# Designing a minibinder against a cyclic nucleotide-binding domain

The target, a cyclic nucleotide-binding domain-containing protein from Alphaproteobacteria: MAHDIVIERKVVAAGEYVFKQGSMGRTAYIVQTGSVDILRRDEEGEDRLLANVGPGSIFGEMALIDESPRMASARAGAGEGATVIVVTEQMFLHKLETCDPFIRKLMHIMAETIRDMSKKQQKGTP

The starting binder, 71 residues long: MSRDRDRSRRERRLRLMLRFFVRIAILEIVFELILANSEDEDVDEDEVEKLLENLKNNFKRYEKALEELLQ

Modelled complex:
């Protein structure tokens, strides 16, 4: 029946942030109700709206891939705000441990390759 | 010159492939959580049904993106 893991939800009032650009965090989210604005700060320090995502949309998952600070802010949309389902790094890693060994290995190799390529770009290509 | 373009294209492709698998894993986690908790009296059945439909539609979009990547 239950796997000792209970659905964790966050209710985020309109205009409040799920996370901010530049912060550290390896939690992914799915919008259950309402909407979430995805924002990125421009060169002048002003937040630019990149997307407004609704129910069923995944956001914040890139932190699971590349271990970098949040590349954008996530803010509950206007009106009713948002309820989001929380997917922790622990849940994700547990899923990887129980998935097909070939898929797990493939994902690991891809992540490792991307990290190596990112290091080369950081040093050799501005 | 073409070598830099090839490296960038390869990195972008790998990142998109990994993103797809990560998203699928997250969808599976959430599906399992919803199903395991569907008997909970705090769960609004209409909201769960809407969420499952929305998740299904997102899966179709992610699948299409992967097909485009593999062309």
């Amino acid at each position: 029946m239950a796997h000792d893991i209970v659905i964790e939800r966050k209710v985020v009032a309109a205009g409040e942030y799920v996370f901010k650009q530049g912060s550290m965090g390896r939690t992914a989210y799915i919008v259950q109700t309402g909407s979430v604005d995805i924002l990125r700060r421009d060169e002048e320090g002003e937040d630019r709206l990149l997307a407004n995502v609704g129910p069923g949309s995944i956001f914040g998952e890139m932190a699971l891939i590349d271990e970098s600070p949040r590349m954008a802010s996530a803010r509950a949309g206007a009106g009713e705000g948002a309820t989001v389902i929380v997917v922790t790094e622990q849940m994700f890693l547990h899923k990887l441990e129980t998935c097909d060994p070939f898929i797990r290995k493939l994902m690991h190799i891809m992540a490792e390759t991307i990290r190596d390529m990112s290091k080369k770009q950081q040093k050799g290509t501005p | 010159m073409s070598r830099d373009r090839d490296r960038s294209r390869r990195e972008r492709r790998l990142r998109l492939m990994l993103r797809f698998f990560v998203r699928i894993a997250i969808l599976e986690i959430v599906f399992e959580l919803i199903l395991a908790n569907s008997e909970d009296e705090d769960v609004d059945e209409d909201e769960v049904e809407k969420l499952l439909e929305n998740l299904k539609n997102n899966f179709k979009r992610y699948e299409k993106a992967l097909e485009e990547l593999l062309q």

The binder's first helix lies along a helical, largely hydrophobic target surface that includes Ile65, Phe92, Met107, Met110 and Ile114. The end of that helix, a loop and the second helix meet the target's strands and loops around Ile7, Ile30 and Pro55.

All structures and binding outcomes here are computed predictions, with no measurement behind them. Each variant makes substitutions in the best binder design so far and is compared with it.

## Variant 1

What happens on changing glutamate 11 to leucine in the first helix and valine 43 to methionine in the loop?

Result: Predicted affinity increases. Leu11 gives up glutamate's hydrogen bond to target Ser118, keeps touching Met117 and adds Ile114. Met43 reaches target Gln32, where valine had no steady contact. Either added patch of packing could explain the gain, and both substitutions carry forward.

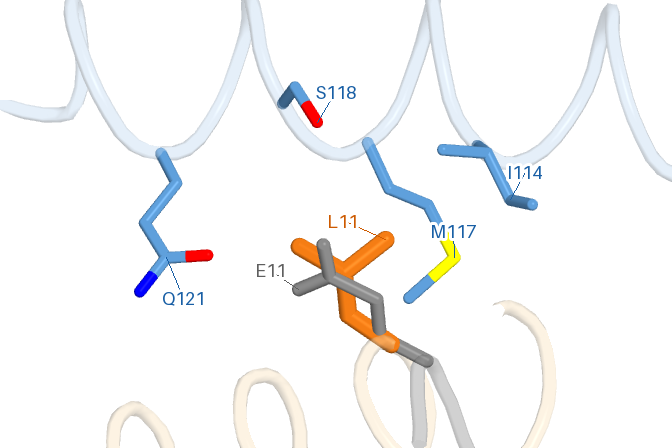
Glutamate 11 to leucine near target Ile114, Met117 and Ser118, with the old side chain gray, the new one orange and the target blue. In every panel, a dashed line is a polar contact in that particular model; some don't hold up in repeat predictions, and the text doesn't count them.

## Variant 2

How does the binder respond to leucine 14 to glutamate in the first helix and leucine 51 to asparagine in the second?

Result: The pair is predicted to be very harmful. Leu14 lay against target Met110, Thr113 and Ile114, and Leu51 against Gln32 and Pro55. The variant cannot be placed reliably on the target, so its contacts are unknown. Making two packing residues polar probably costs hydrophobic burial.

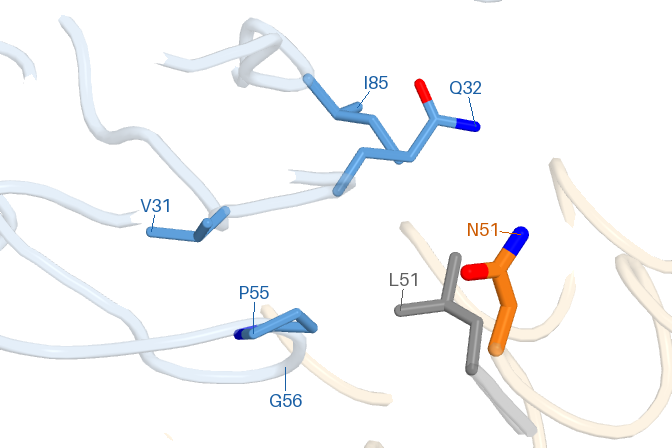
Leucine 51 to asparagine, with target Gln32, Pro55 and Ile85.

## Variant 3

What follows from arginine 15 to isoleucine and leucine 27 to phenylalanine, both in the first helix?

Result: Predicted affinity decreases. Ile15 still touches target Ile114 but cannot make arginine's salt bridge to Asp66 or hydrogen bond to Ser118. Phe27 only grazes target Ile58, which leucine packed against. Either loss may be responsible.

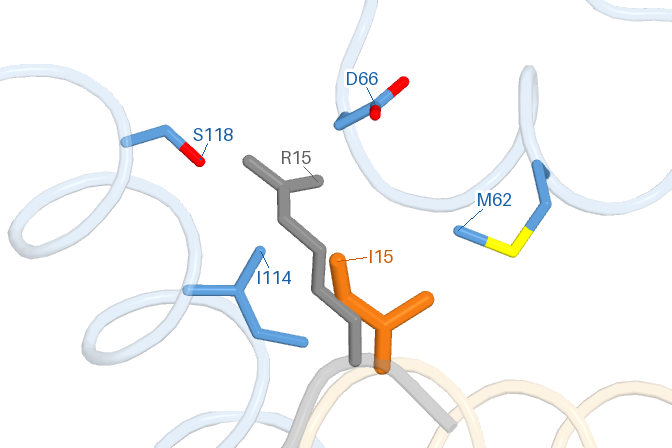
Arginine 15 to isoleucine, with target Asp66, Ile114 and Ser118.

## Variant 4

What does leucine 55 to methionine do in the second helix?

Result: This substitution is predicted to be helpful and is kept. Met55 stays on target Ile30 and leaves Gly56, while binder Glu47 gains a hydrogen bond to target Gln32. The flexible methionine may let the helix settle better, though its own contacts do not explain the gain.

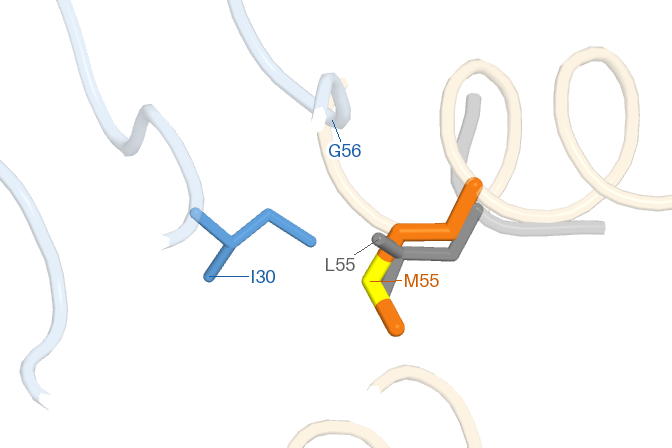
Leucine 55 to methionine, with target Ile30 and Gly56.

## Variant 5

What about leucine 33 to glutamate, late in the first helix?

Result: Predicted affinity decreases sharply. The side chain moves from target Ile5 to Ile7, and binder Asn37 loses Ile7. The hydrogen bond from binder Glu47 goes too. A carboxylate probably fits poorly among isoleucines, which offer no partner for its charge.

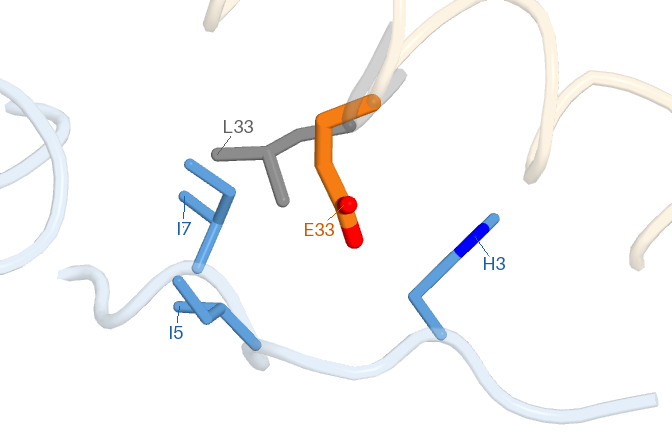
Leucine 33 to glutamate, with target His3, Ile5 and Ile7.

## Variant 6

How do phenylalanine 21 to leucine and alanine 25 to leucine, one turn apart in the first helix, change things?

Result: Together they are predicted to be helpful. Leu21 keeps target Met107 but gives up the ring's contacts with Ile103 and Met110. Where alanine touched only target Phe92, Leu25 also reaches Lys95 and Met107. Shifting bulk along the helix may fill this surface better. Both substitutions join the best design so far.

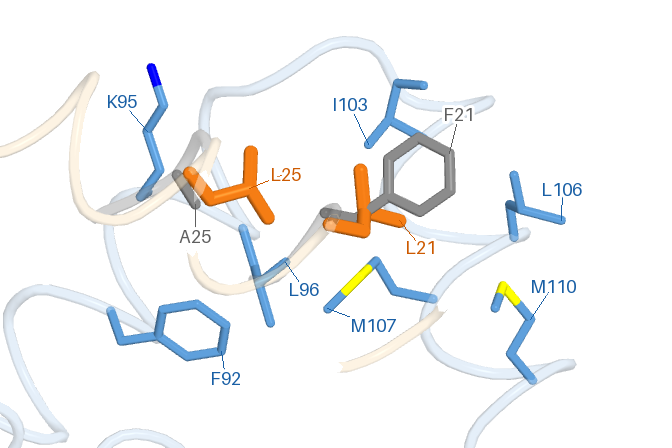
Phenylalanine 21 to leucine and alanine 25 to leucine, with target Phe92, Lys95, Met107 and Met110.

## Variant 7

What if leucine 33 to glutamate comes with glutamate 41 to serine in the loop?

Result: The combination is predicted to be harmful. Leu33 now covers both target Ile5 and Ile7, whereas Glu33 retains only Ile7, and binder Asn37 again loses its contact. Position 41 has no steady target contact in either form, so the new charge is the likelier cause.

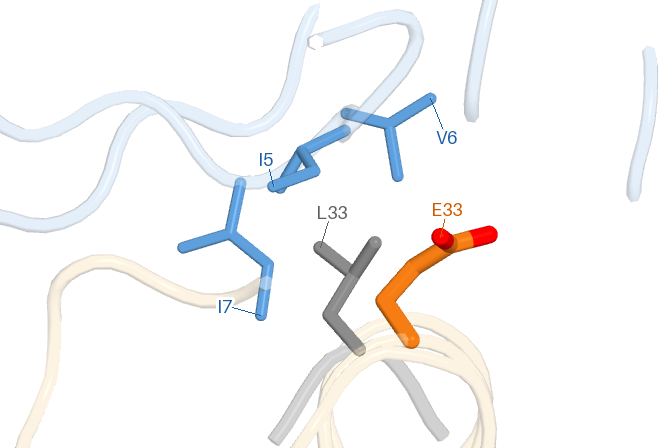
Leucine 33 to glutamate, with target Ile5, Val6 and Ile7.

## Variant 8

What comes of leucine 21 to valine and glutamate 32 to proline, both in the first helix?

Result: Predicted affinity decreases. Val21 still meets target Met107, but Pro32 loses glutamate's salt bridge to target Lys95. Proline also lacks the backbone hydrogen that a helix uses for bonding, so it may distort this segment. The smaller valine could contribute too.

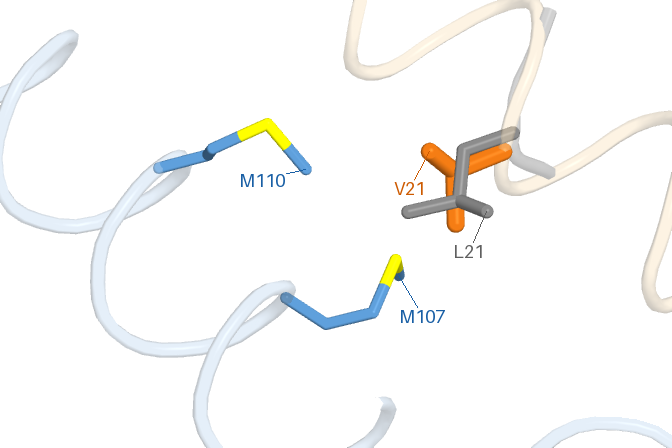
Leucine 21 to valine, with target Met107 and Met110.

## Variant 9

How does leucine 33 to glutamate fare alongside leucine 69 to alanine, near the binder's end?

Result: A large decrease in affinity is predicted. Neither residue at 69 steadily touches the target. Glu33 keeps both target Ile5 and Ile7, though binder Asn37 loses Ile7 and binder Asn54 its hydrogen bond. Touching the same neighbors seems insufficient when the side chain's chemistry is mismatched.

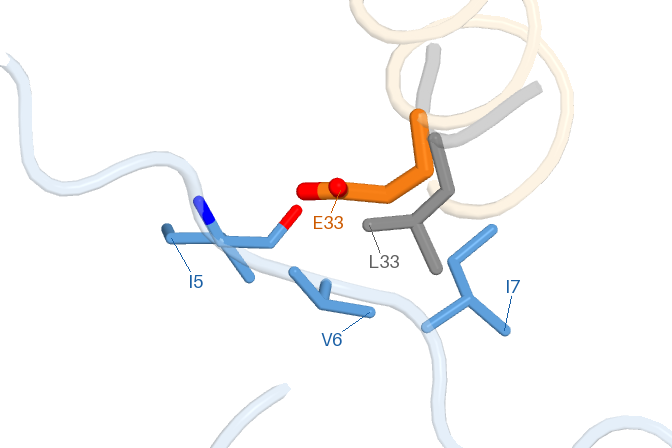
Leucine 33 to glutamate beside target Ile5 and Ile7.

## Variant 10

What is the effect of asparagine 54 to aspartate in the second helix?

Result: The substitution is predicted to be harmful. Asn54 hydrogen-bonds to the backbone of target Pro55, while Asp54 merely rests against that residue. Aspartate has nearly the same shape but cannot donate a hydrogen bond to a backbone carbonyl, a likely reason for the decrease.

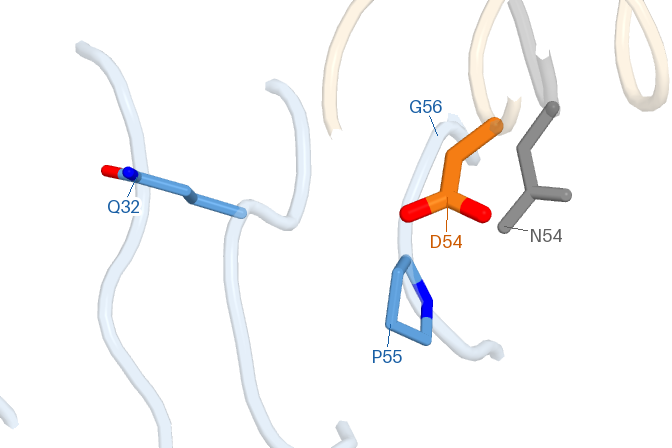
Asparagine 54 to aspartate, with target Gln32, Pro55 and Gly56.

## Variant 11

Where do valine 30 to tyrosine and leucine 33 to isoleucine, both in the first helix, leave the design?

Result: Predicted affinity decreases greatly. Tyr30 keeps target Ile30 and adds Gly56 and Ile85, while Ile33 keeps target Ile7 and trades Ile5 for Ile85. Binder Asp42 loses its salt bridge to target Arg9, and binder Ile29 leaves target Phe92. The new shapes may push neighboring parts out of position.

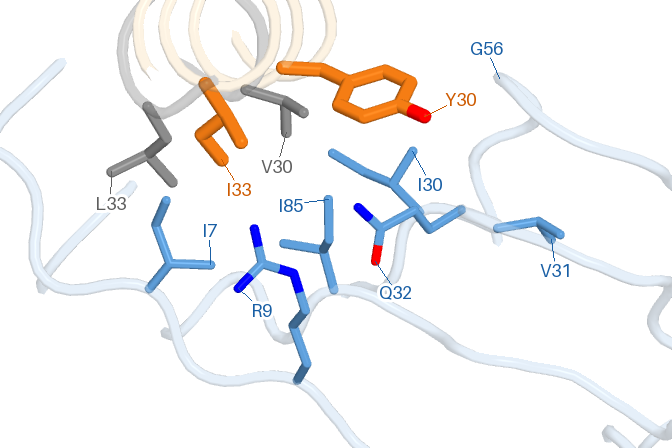
Valine 30 to tyrosine and leucine 33 to isoleucine, with target Ile7, Ile30, Gly56 and Ile85.

## Variant 12

What happens with methionine 17 to tryptophan in the first helix and asparagine 54 to isoleucine in the second?

Result: The prediction is that these are very harmful. Trp17 hardly reaches target Met110, which methionine packed against. Ile54 touches target Gln32 and Gly56 but cannot hydrogen-bond to the Pro55 backbone. That loss echoes variant 10, although tryptophan may share the blame.

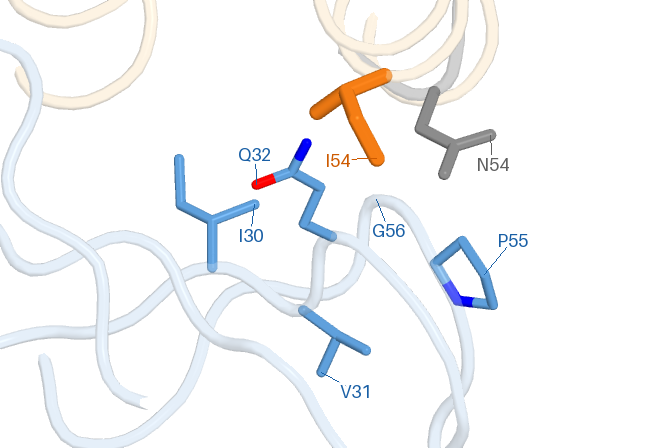
Asparagine 54 to isoleucine near target Gln32, Pro55 and Gly56, with the old binder overlaid on the new pose.

## Variant 13

What does asparagine 37 to histidine do in the loop?

Result: It is predicted to be harmless, with affinity about unchanged. His37 rests on target Ile7 as asparagine did, suggesting room for either polar side chain. Binder Asp42 loses its salt bridge to target Arg9 at no evident cost. With no gain, the design keeps Asn37.

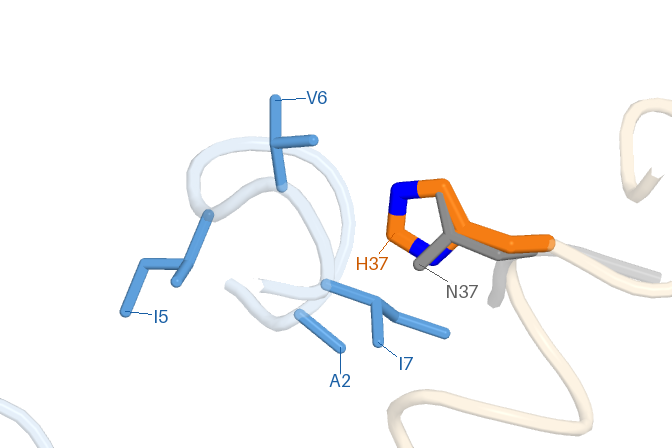
Asparagine 37 to histidine, with target Ile5 and Ile7.

## Variant 14

How about arginine 19 to serine in the first helix and leucine 51 to phenylalanine in the second?

Result: Predicted affinity decreases steeply. Arg19 packed against target Glu61 and Met62 and formed a salt bridge with Glu61; Ser19 offers only a hydrogen bond to Glu61. Phe51 keeps target Gln32 and exchanges Pro55 for Ile30 and Ile85, while binder Asn54 loses its backbone bond. Both the missing charge and the bulkier ring are plausible causes.

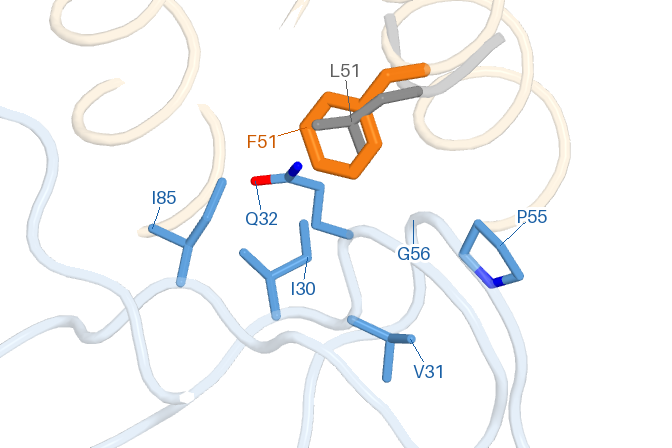
Leucine 51 to phenylalanine, with target Ile30, Gln32, Pro55 and Ile85.

## Variant 15

What follows from leucine 11 to phenylalanine in the first helix and asparagine 58 to leucine in the second?

Result: This variant's substitutions are predicted to be harmful. Phe11 keeps target Ile114 and Met117, but binder Ser8 and Arg15 lose hydrogen bonds to target Gln121 and Ser118. Leu58 touches target Gly56 without asparagine's bond to its backbone. These losses may outweigh the salt bridge that binder Arg15 regains with target Asp66.

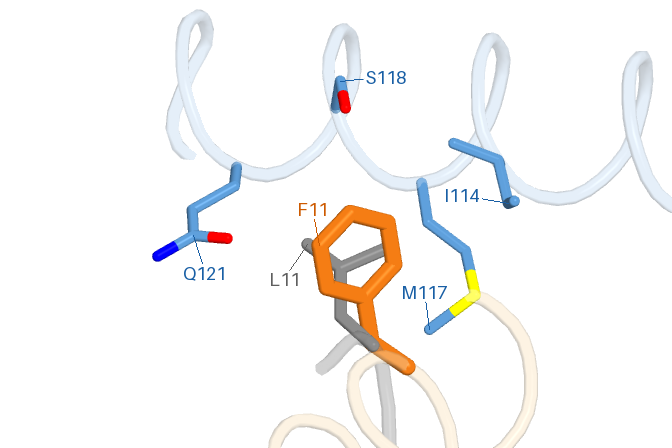
Leucine 11 to phenylalanine, with target Ile114, Met117, Ser118 and Gln121.

## Variant 16

What if leucine 33 to glutamate is paired with aspartate 40 to asparagine in the loop?

Result: Predicted affinity decreases by a wide margin. Glu33 holds target Ile7 but loses Ile5. Neutral Asn40 gives up aspartate's salt bridge to target Arg9, and binder Asp42 loses its bridge as well. Since glutamate 33 was already very costly alone, the loop substitution's share is unclear.

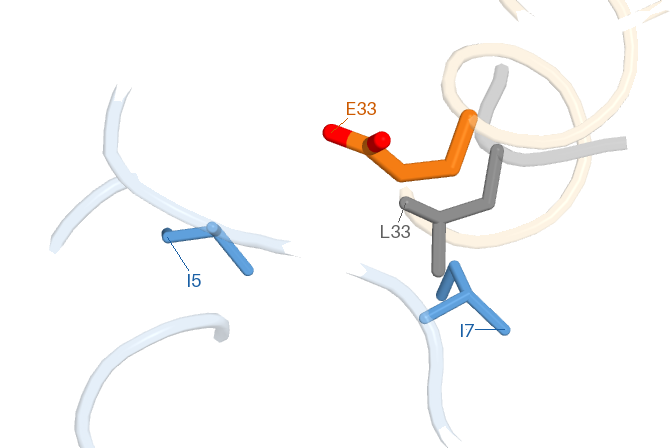
Leucine 33 to glutamate near target Ile5 and Ile7.

## Variant 17

How does leucine 33 to glutamate behave alone, now that the binder carries Leu21 and Leu25?

Result: Once more it is predicted to be very harmful. Glu33 retains only target Ile7, and binder Asn37, Met43 and Met55 lose target Ile7, Gln32 and Ile30, respectively. A charge at this hydrophobic spot appears to loosen packing well beyond its own position.

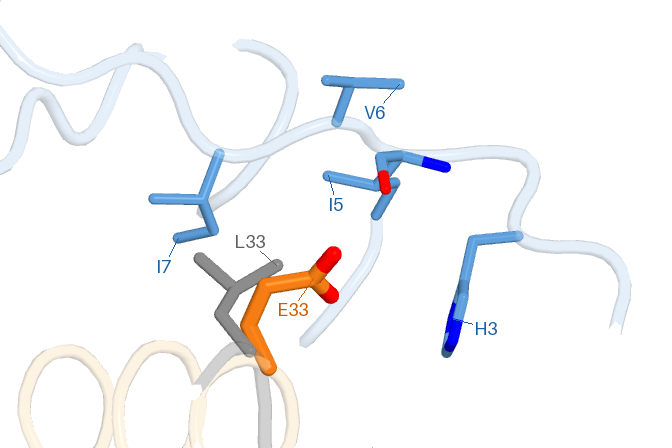
Leucine 33 to glutamate, with target His3, Ile5, Val6 and Ile7.

## The final design

The best design overall is variant 6: MSRDRDRSRRLRRLRLMLRFLVRILILEIVFELILANSEDEDMDEDEVEKLLENMKNNFKRYEKALEELLQ

It carries Leu11, Leu21, Leu25, Met43 and Met55. Its predicted affinity is far higher than that of the starting binder, and its interface is modelled with confidence.

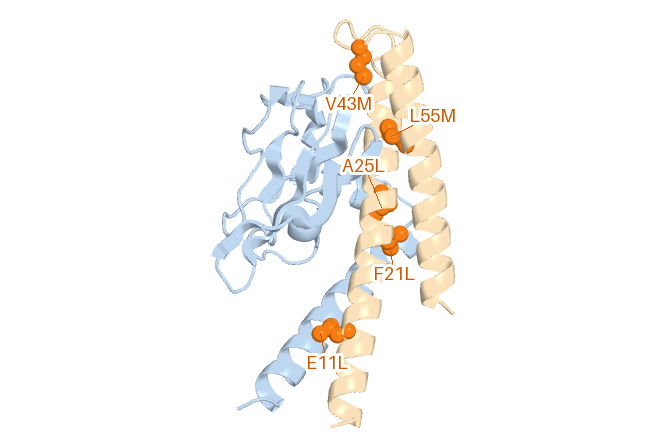
The final complex, with the target pale blue, the binder pale orange and side chains that differ from the start as orange spheres.

## What this target wants

The predictions favor an aliphatic face on the binder's first helix. Leu11, Leu14, Met17 and Leu18 cover the target's Met107 to Met117 stretch, while Leu21, Val22, Leu25 and Ile29 gather around target Phe92 and Met107. Binder Leu33 suits target Ile5 and Ile7, and on the second helix Met55 is preferred to leucine against target Ile30.

The models also favor specific polar partners: binder Arg19 and Arg23 for target Glu61, binder Glu28 and Glu32 for target Lys95, and binder Asn54 and Asn58 for the backbone of target Pro55 and Gly56. Of these, only Asn54 is tested alone. Binder position 37 accepts asparagine or histidine.

The clearest things to avoid are glutamate at binder position 33 and aspartate at 54. The predictions also disfavor polar residues at 14 and 51, proline at 32, and aromatic rings at 11, 17, 27, 30 and 51, though each of these comes paired with another substitution and may not be the cause.